Student: The target is a DUF3783 domain-containing protein from Oscillospiraceae: MTKVLLYNIEKGKAAKIKMLCHKLNIASQTVSKEEFGLKLKSLLGLDDDKTVKADSDFDEEMLYLADFYGAMLNIFLNQLKRQKTPVALKAVKTDTNIEFTSYELYREISAEREVLNNK

The starting nanobody is: DVQLVESGGGLVQPGGSLRLSCAASGFTFFITAMGWFRQAPGKEREFIGAINWFGASQYYAVSEKGRFTISRDNSKNTLYLQMNSLRPEDTAVYYCAADEKHYGLLFLEEEVDYWGQGTLVTVSS

Predicted complex (target, then binder):
């Protein structure tokens, strides 16, 4: 099921993003900081494992984009720009990263951004 | 000059396998996200999947049933698509694609930087 996880986004901005998700029939969920140590697959309800890794935190805005297909992803990203609610860190769900915690995902895509910035 | 050259296409019977290759040159392959698309006759080009530059993360749109596997060899500047259990509906021209500007596997057709010329796969008795 297509779903967006929202991280560290201010309430007014998050409400606009959630409204966009609703209009596009996309589920959405804000992830609280105490949940950053849960695996992404657990946050998505794909298992019942509630194990939380040690407290690890980050403050940057992030979106995790689960089960999007090409046309839907383009529409969503364009609407984020149109309504002026861009989020720099975005990643799609993969078979690899679904096993990460939210903090591990943040570290992975931050490292990817750093490689691109140093081209 | 940037080149993406696909190879390995051909005629294969239903249930068969093929491995496609995409040889890349003219850009920094080992820090570039790579992907595969295909276009069946009379249809729009569709996304198959993508892989980040380390090969650690892959995303699949059309082969989520485990039939297709994307891999890369950065020492040879080559992207691969392993296709198993092929069906007649897999008949298409398969395109290699490169994206130098997005991370998080946000691999969008309209924002692909470089395209290959394609290799034809025909699945038929």
């Amino acid at each position: 099921m297509t779903k967006v996880l929202l991280y560290n986004i201010e309430k007014g901005k998050a409400a606009k993003i959630k409204m966009l998700c609703h209009k596009l029939n996309i589920a959405s969920q804000t992830v609280s900081k105490e949940e950053f140590g849960l695996k992404l697959k657990s946050l998505l309800g794909l298992d019942d494992d509630k194990t939380v890794k040690a407290d690890s935190d980050f403050d940057e805005e992030m979106l995790y984009l689960a089960d999007f297909y090409g046309a839907m992803l383009n529409i969503f990203l364009n609407q984020l720009k149109r309504q002026k609610t861009p989020v720099a860190l975005k990643a799609v769900k993969t078979d690899t990263n679904i096993e990460f915690t939210s903090y591990e995902l943040y570290r992975e895509i931050s490292a990817e951004r750093e490689v691109l910035n140093n081209k | 000059d940037v080149q993406l050259v696909e190879s390995g296409g051909g005629l294969v019977q239903p249930g068969g396998s093929l491995r496609l290759s995409c040889a890349a040159s003219g850009f920094t392959f080992f820090i570039t996200a790579m992907g595969w698309f295909r276009q069946a006759p009379g249809k729009e080009r569709e996304f198959i999947g993508a892989i980040n530059w380390f090969g650690a993360s892959q995303y699949y749109a059309v082969s989520e049933k485990g039939r297709f596997t994307i891999s890369r060899d950065n020492s040879k500047n080559t992207l691969y698509l392993q296709m198993n259990s092929l069906r007649p509906e897999d008949t298409a021209v398969y395109y290699c694609a490169a994206d130098e500007k997005h991370y998080g596997l946000l691999f969008l057709e309209e924002e692909v930087d470089y395209w290959g010329q394609g290799t034809l796969v025909t699945v038929s008795s």

Which site are we considering?

Tutor: A target surface comprising a strand from Leu89 to Val92, a loop around Thr94, and helices bearing Leu73, Leu77, Glu108, Glu112 and Val115. Numbering is sequential along each chain, without an antibody scheme. All structures and outcomes here are computed predictions, with no binding measurements behind them.

Student: What does Lys101Leu do in the binder's CDR3?

Tutor: The start has no reliable placement, so Lys101 has no assignable contacts. The mutant is predicted to bind worse. Its placement is also uncertain, leaving the result unexplained, and the start remains the incumbent.

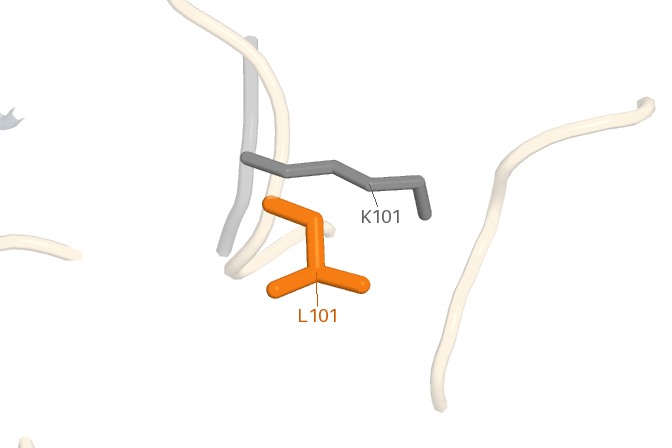
Lys101Leu, with the old binder overlaid on the new pose, shows the old side chain in gray and the new in orange, with no target residue (otherwise blue) near enough to draw. The close-ups each come from a single predicted structure, whose polar contacts are dashed; a bond that most other predictions lack is treated as absent in the text.

Student: And Ala56Arg+Ser57Gln in CDR2?

Tutor: Neither original residue has definable partners. This design is predicted to bind far better and becomes the incumbent. Gln57 hydrogen-bonds to target Thr94, Asn97 and Glu108 and rests against Thr94 and Thr96, while Arg56 finds no consistent partner. Glutamine's amide may anchor the loop, but neither mutation is tested alone.

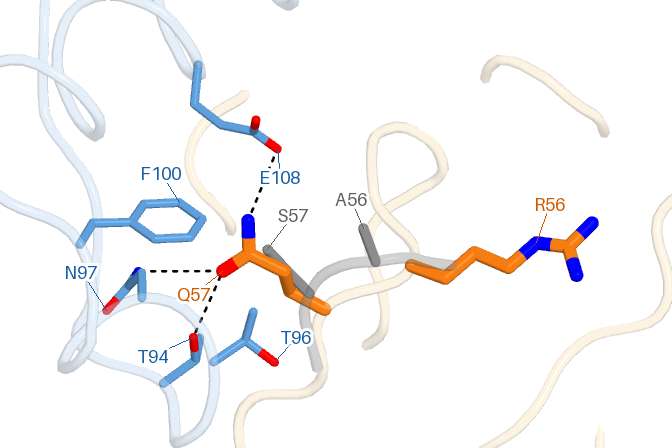
Ala56Arg+Ser57Gln is shown with target Thr94, Thr96, Asn97 and Glu108.

Student: What about Gly104Ile+Leu106Arg in CDR3?

Tutor: Gly104's backbone hydrogen-bonds to the target's Val92 backbone and to Glu112; Leu106 lies against target Lys90. The pair is predicted to be severely damaging. No dependable pose remains. Isoleucine may crowd the backbone pairing, or arginine may repel Lys90.

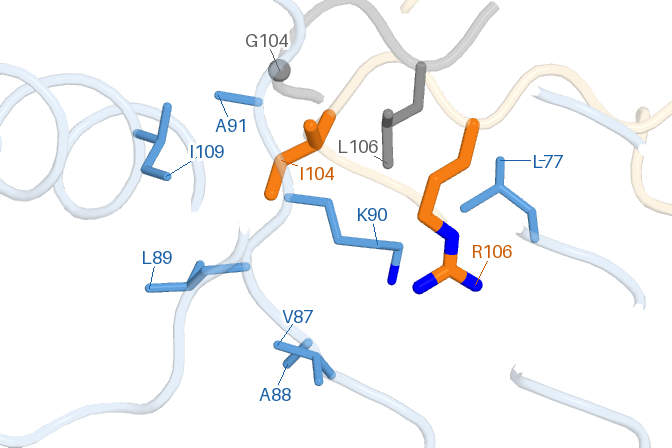
Gly104Ile+Leu106Arg appears beside target Leu77, Leu89, Lys90 and Ala91.

Student: Next door, Tyr103Pro?

Tutor: Tyr103 hydrogen-bonds to the target's Ala88 backbone and contacts its Leu89, Glu112, Arg113 and Leu116. Proline is predicted to be damaging. It keeps only the Glu112, Arg113 and Leu116 contacts, although binder Ile31 gains target Val115. Its short, rigid ring probably covers too little surface or constrains CDR3.

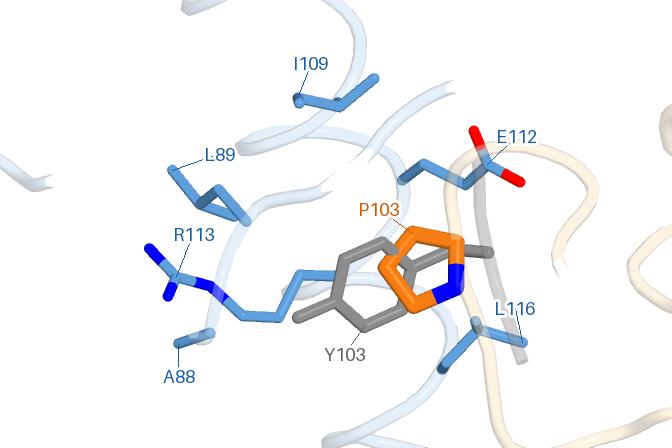
Tyr103Pro is drawn with target Ala88, Leu89, Glu112, Arg113 and Leu116.

Student: How does Gln58Pro+Gly104Ser fare?

Tutor: Gln58 in CDR2 only grazes target Thr94, while Gly104 makes those backbone bonds. Binding is predicted to be far worse. The placement again becomes uncertain. Position 104 may have no room for a side chain, though proline could also distort CDR2.

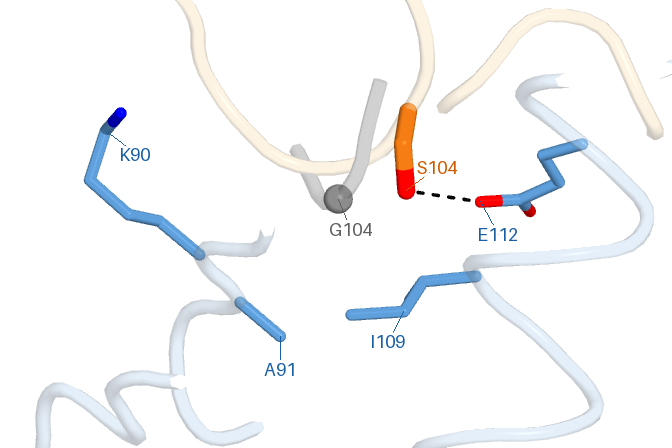
Gly104Ser is shown near target Lys90, Ala91, Ile109 and Glu112.

Student: And Trp53Ile in CDR2?

Tutor: Trp53 leans on target Glu112 and Val115. The mutation is predicted to be advantageous and is carried forward. Isoleucine keeps both contacts. Binder Arg56 gains a salt bridge to target Glu108, and binder Ile31 and Gln57 add packing on target Val115 and Asn97, respectively, while binder Leu105 leaves target Val92. Less bulk may let neighbors settle closer.

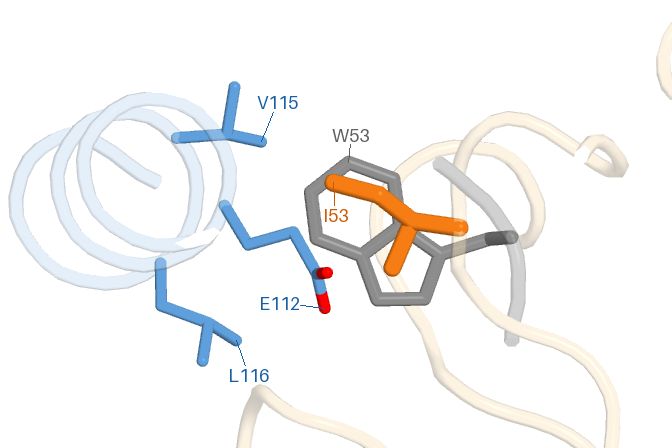
Trp53Ile faces target Glu112, Val115 and Leu116.

Student: What of Glu100Ser+Tyr103Trp in CDR3?

Tutor: Glu100 forms a salt bridge with target Lys119, and Tyr103 spans from target Ala88 to the Glu112 helix. This design is predicted to bind worse. Serine merely brushes target Leu116 and Lys119; tryptophan keeps the Ala88 bond and helix packing but misses target Leu89. Either the lost charge pair or the larger ring could be responsible.

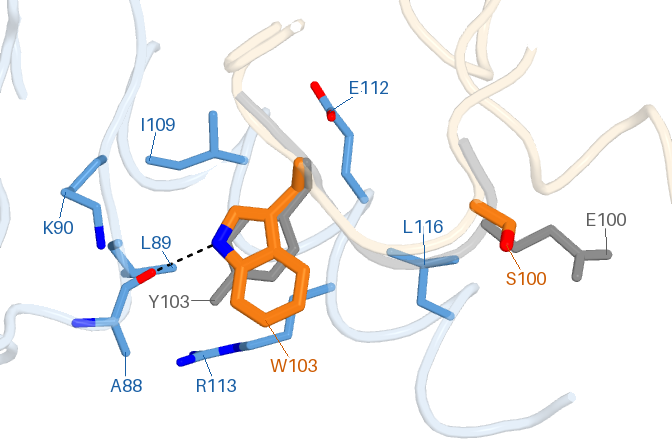
Glu100Ser+Tyr103Trp appears with target Ala88, Leu89, Glu112 and Leu116.

Student: Further along CDR3, Leu108Trp?

Tutor: Leu108 nestles against target Leu73, Asn74 and Leu77. Tryptophan is predicted to be damaging. It loses Leu73, suggesting that a branched aliphatic group fits this largely hydrophobic patch better than a broad ring.

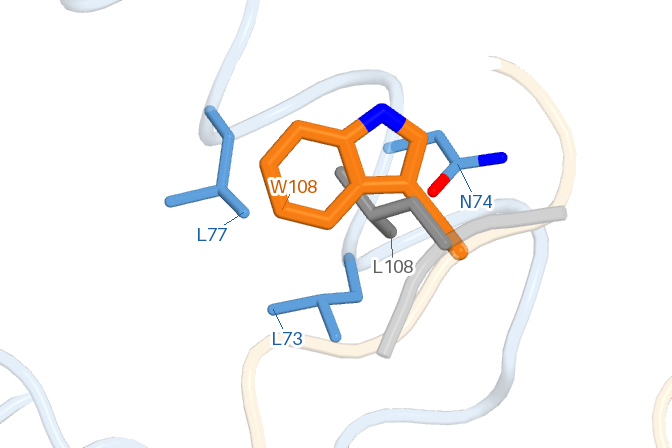
Leu108Trp is shown against target Leu73, Asn74 and Leu77.

Student: And Tyr103Gln+Glu110Tyr?

Tutor: Tyr103 has its broad contacts, whereas Glu110, also in CDR3, hardly reaches target Asn74. The prediction is for far worse binding. Tyr110 packs and hydrogen-bonds with Asn74, and other contacts appear elsewhere, but Gln103 retains only target Glu112. The packing lost at 103 plausibly outweighs those gains.

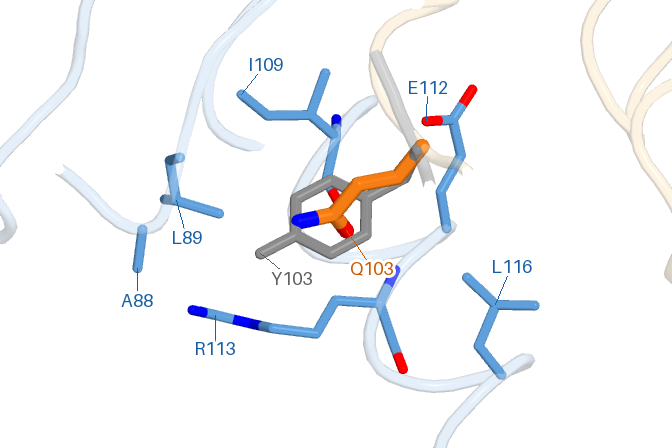
Tyr103Gln is drawn among target Leu89, Glu112, Arg113 and Leu116.

Student: Back in CDR2, Gln57Asp?

Tutor: Gln57 currently hydrogen-bonds to target Thr94 and Asn97, packing against both and Thr96. Aspartate is predicted to be tolerated, with about the same outcome, so the incumbent stays. Both hydrogen bonds survive, which may be what matters. Elsewhere, changes include a new salt bridge from binder Lys65 to target Asp95 and the loss of binder Arg56's backbone bond to target Thr96.

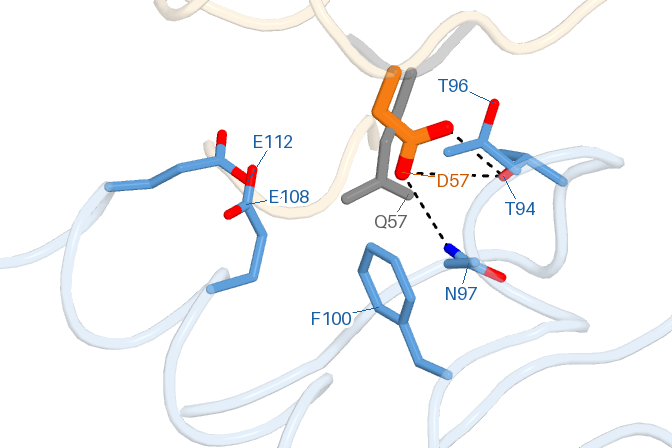
Gln57Asp appears beside target Thr94, Thr96 and Asn97.

Student: What happens with Ile53Arg?

Tutor: Ile53 touches target Glu112 and Val115. With arginine, the design is predicted to bind better and becomes the incumbent. Arg53 preserves that packing, reaches target Leu116 and forms a salt bridge with Glu112; binder Phe30 also meets Val115. Its long stem and positive tip likely suit a helix mixing hydrophobic and acidic residues.

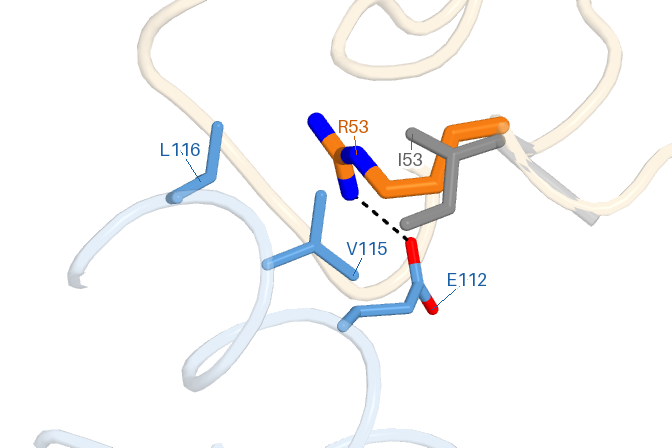
Ile53Arg is shown with target Glu112, Val115 and Leu116.

Student: And Arg56Lys+Gln58His?

Tutor: Arg56 pairs with target Glu108 and makes a backbone hydrogen bond to Thr96; Gln58 skims target Thr94 through Thr96. Together the mutations are predicted to be severely damaging. Lys56 keeps the backbone bond without the salt bridge, His58 stays peripheral, and binder Gln57 loses packing on Thr94. Arginine's reach may matter beyond its charge, though histidine could contribute.

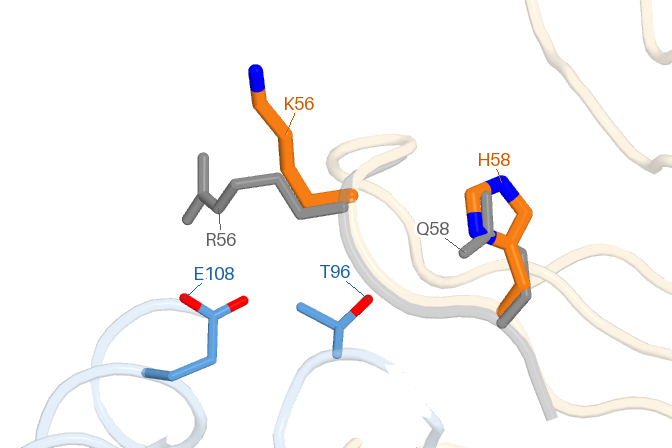
Arg56Lys+Gln58His is drawn near target Thr96 and Glu108.

Student: How about Arg53Pro?

Tutor: Arg53 covers target Glu112, Val115 and Leu116. Predicted binding is worse. Proline scarcely meets Glu112, and binder Phe30 loses Val115. Binder Asn52 gains a hydrogen bond to Glu112, apparently too little to replace the salt bridge and packing.

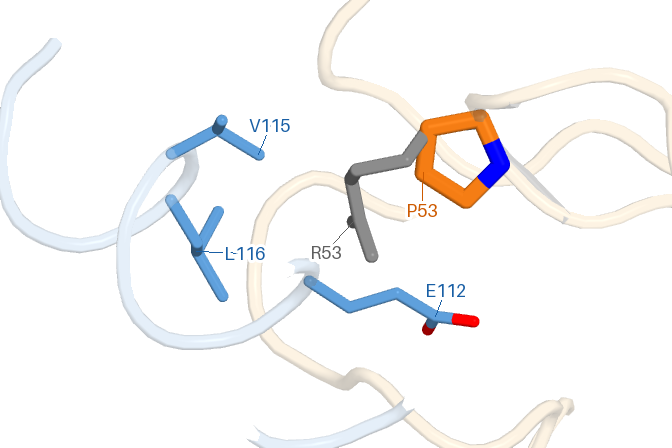
Arg53Pro appears opposite target Glu112, Val115 and Leu116.

Student: In CDR3, Leu106Ile+Phe107Asn?

Tutor: Leu106 sits against target Leu77 and Lys90, while Phe107 grazes target Leu73. This design is predicted to bind far worse. Ile106 keeps only Lys90, Asn107 brushes Leu77, and binder Val62 and Leu108 lose target Tyr69 and Leu73, respectively. Either mutation might reshape the loop and loosen its hydrophobic packing.

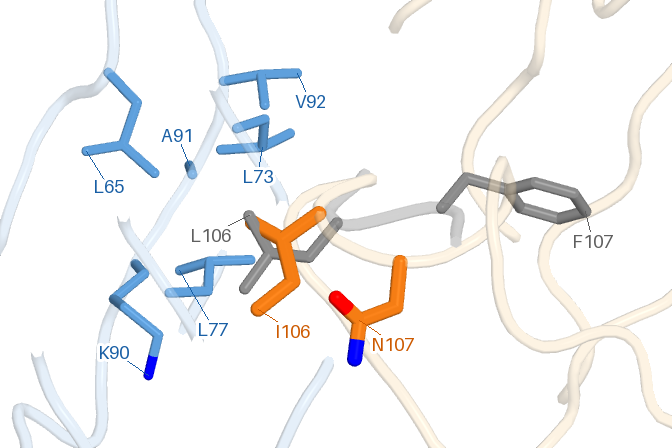
Leu106Ile+Phe107Asn is shown with target Leu73, Leu77 and Lys90.

Student: What does Ile31Ser+Asn52Ser do?

Tutor: Ile31 in CDR1 contacts target Val115 and Lys119; Asn52 in CDR2 hydrogen-bonds to target Glu108. The combination is predicted to be highly damaging. Both serines make only glancing contact, and binder Phe30 and Phe54 lose Val115 and Glu108, respectively. Serine is probably too short at one or both positions.

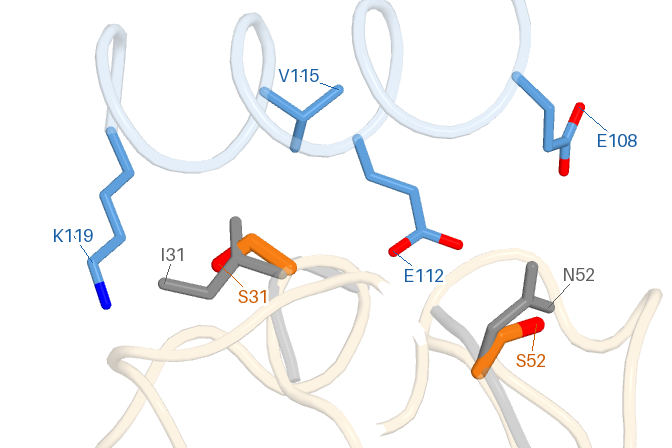
Ile31Ser+Asn52Ser is drawn alongside target Glu108, Glu112, Val115 and Lys119.

Student: And Tyr103Lys+Leu106Val?

Tutor: Tyr103 engages target Ala88, Leu89 and the Glu112 helix; Leu106 touches target Leu77 and Lys90. The pair is predicted to be tolerated, with essentially no change, so the incumbent stands. Val106 keeps only Lys90. Lys103 gives up Ala88 and Leu89 but lies along target Ile109, Glu112, Arg113 and Leu116, suggesting that broad coverage by a long side chain can substitute for tyrosine.

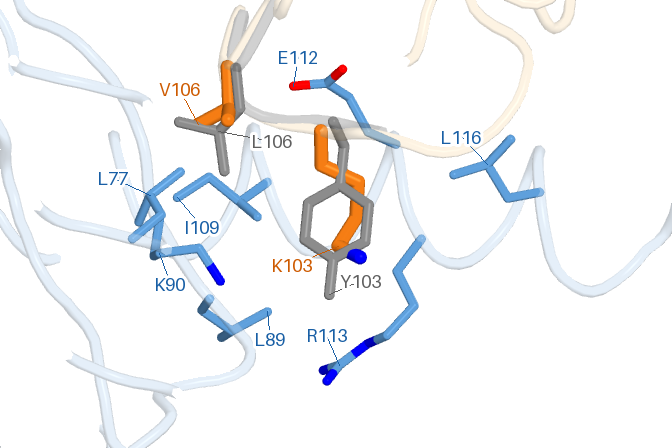
Tyr103Lys+Leu106Val appears with target Leu77, Lys90, Ile109, Glu112, Arg113 and Leu116.

Student: Which design is best overall?

Tutor: The one carrying Trp53Arg+Ala56Arg+Ser57Gln, which has a confidently modelled interface and is predicted to bind far better than the start: DVQLVESGGGLVQPGGSLRLSCAASGFTFFITAMGWFRQAPGKEREFIGAINRFGRQQYYAVSEKGRFTISRDNSKNTLYLQMNSLRPEDTAVYYCAADEKHYGLLFLEEEVDYWGQGTLVTVSS

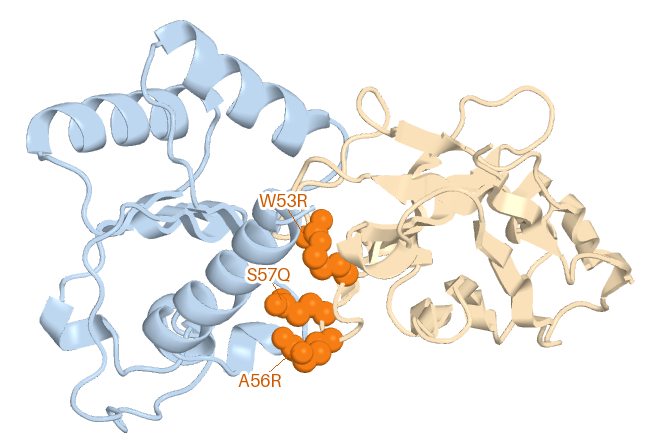
The final complex shows the target in pale blue and the binder in pale orange, with Trp53Arg+Ala56Arg+Ser57Gln as orange spheres.

Student: So what does this target want from a binder?

Tutor: In CDR2, the predictions favor arginines at 53 and 56, facing target Glu112 and Glu108, and a hydrogen-bonding glutamine or aspartate at 57 for target Thr94 and Asn97. In CDR3, they favor glycine at 104 against the target strand, broad packing from tyrosine or perhaps lysine at 103, and leucines at 106 and 108, with valine tolerated at 106 alongside Lys103. Binder Phe30, Ile31 and Phe54 surround target Val115, while binder Asn52 bonds to target Glu108.

They disfavor proline at binder positions 53 and 103 and tryptophan at 53 and 108. More tentatively, because the evidence comes from paired mutations, they argue against adding a side chain at 104, shortening 31 or 52, or removing the aromatic ring at 107.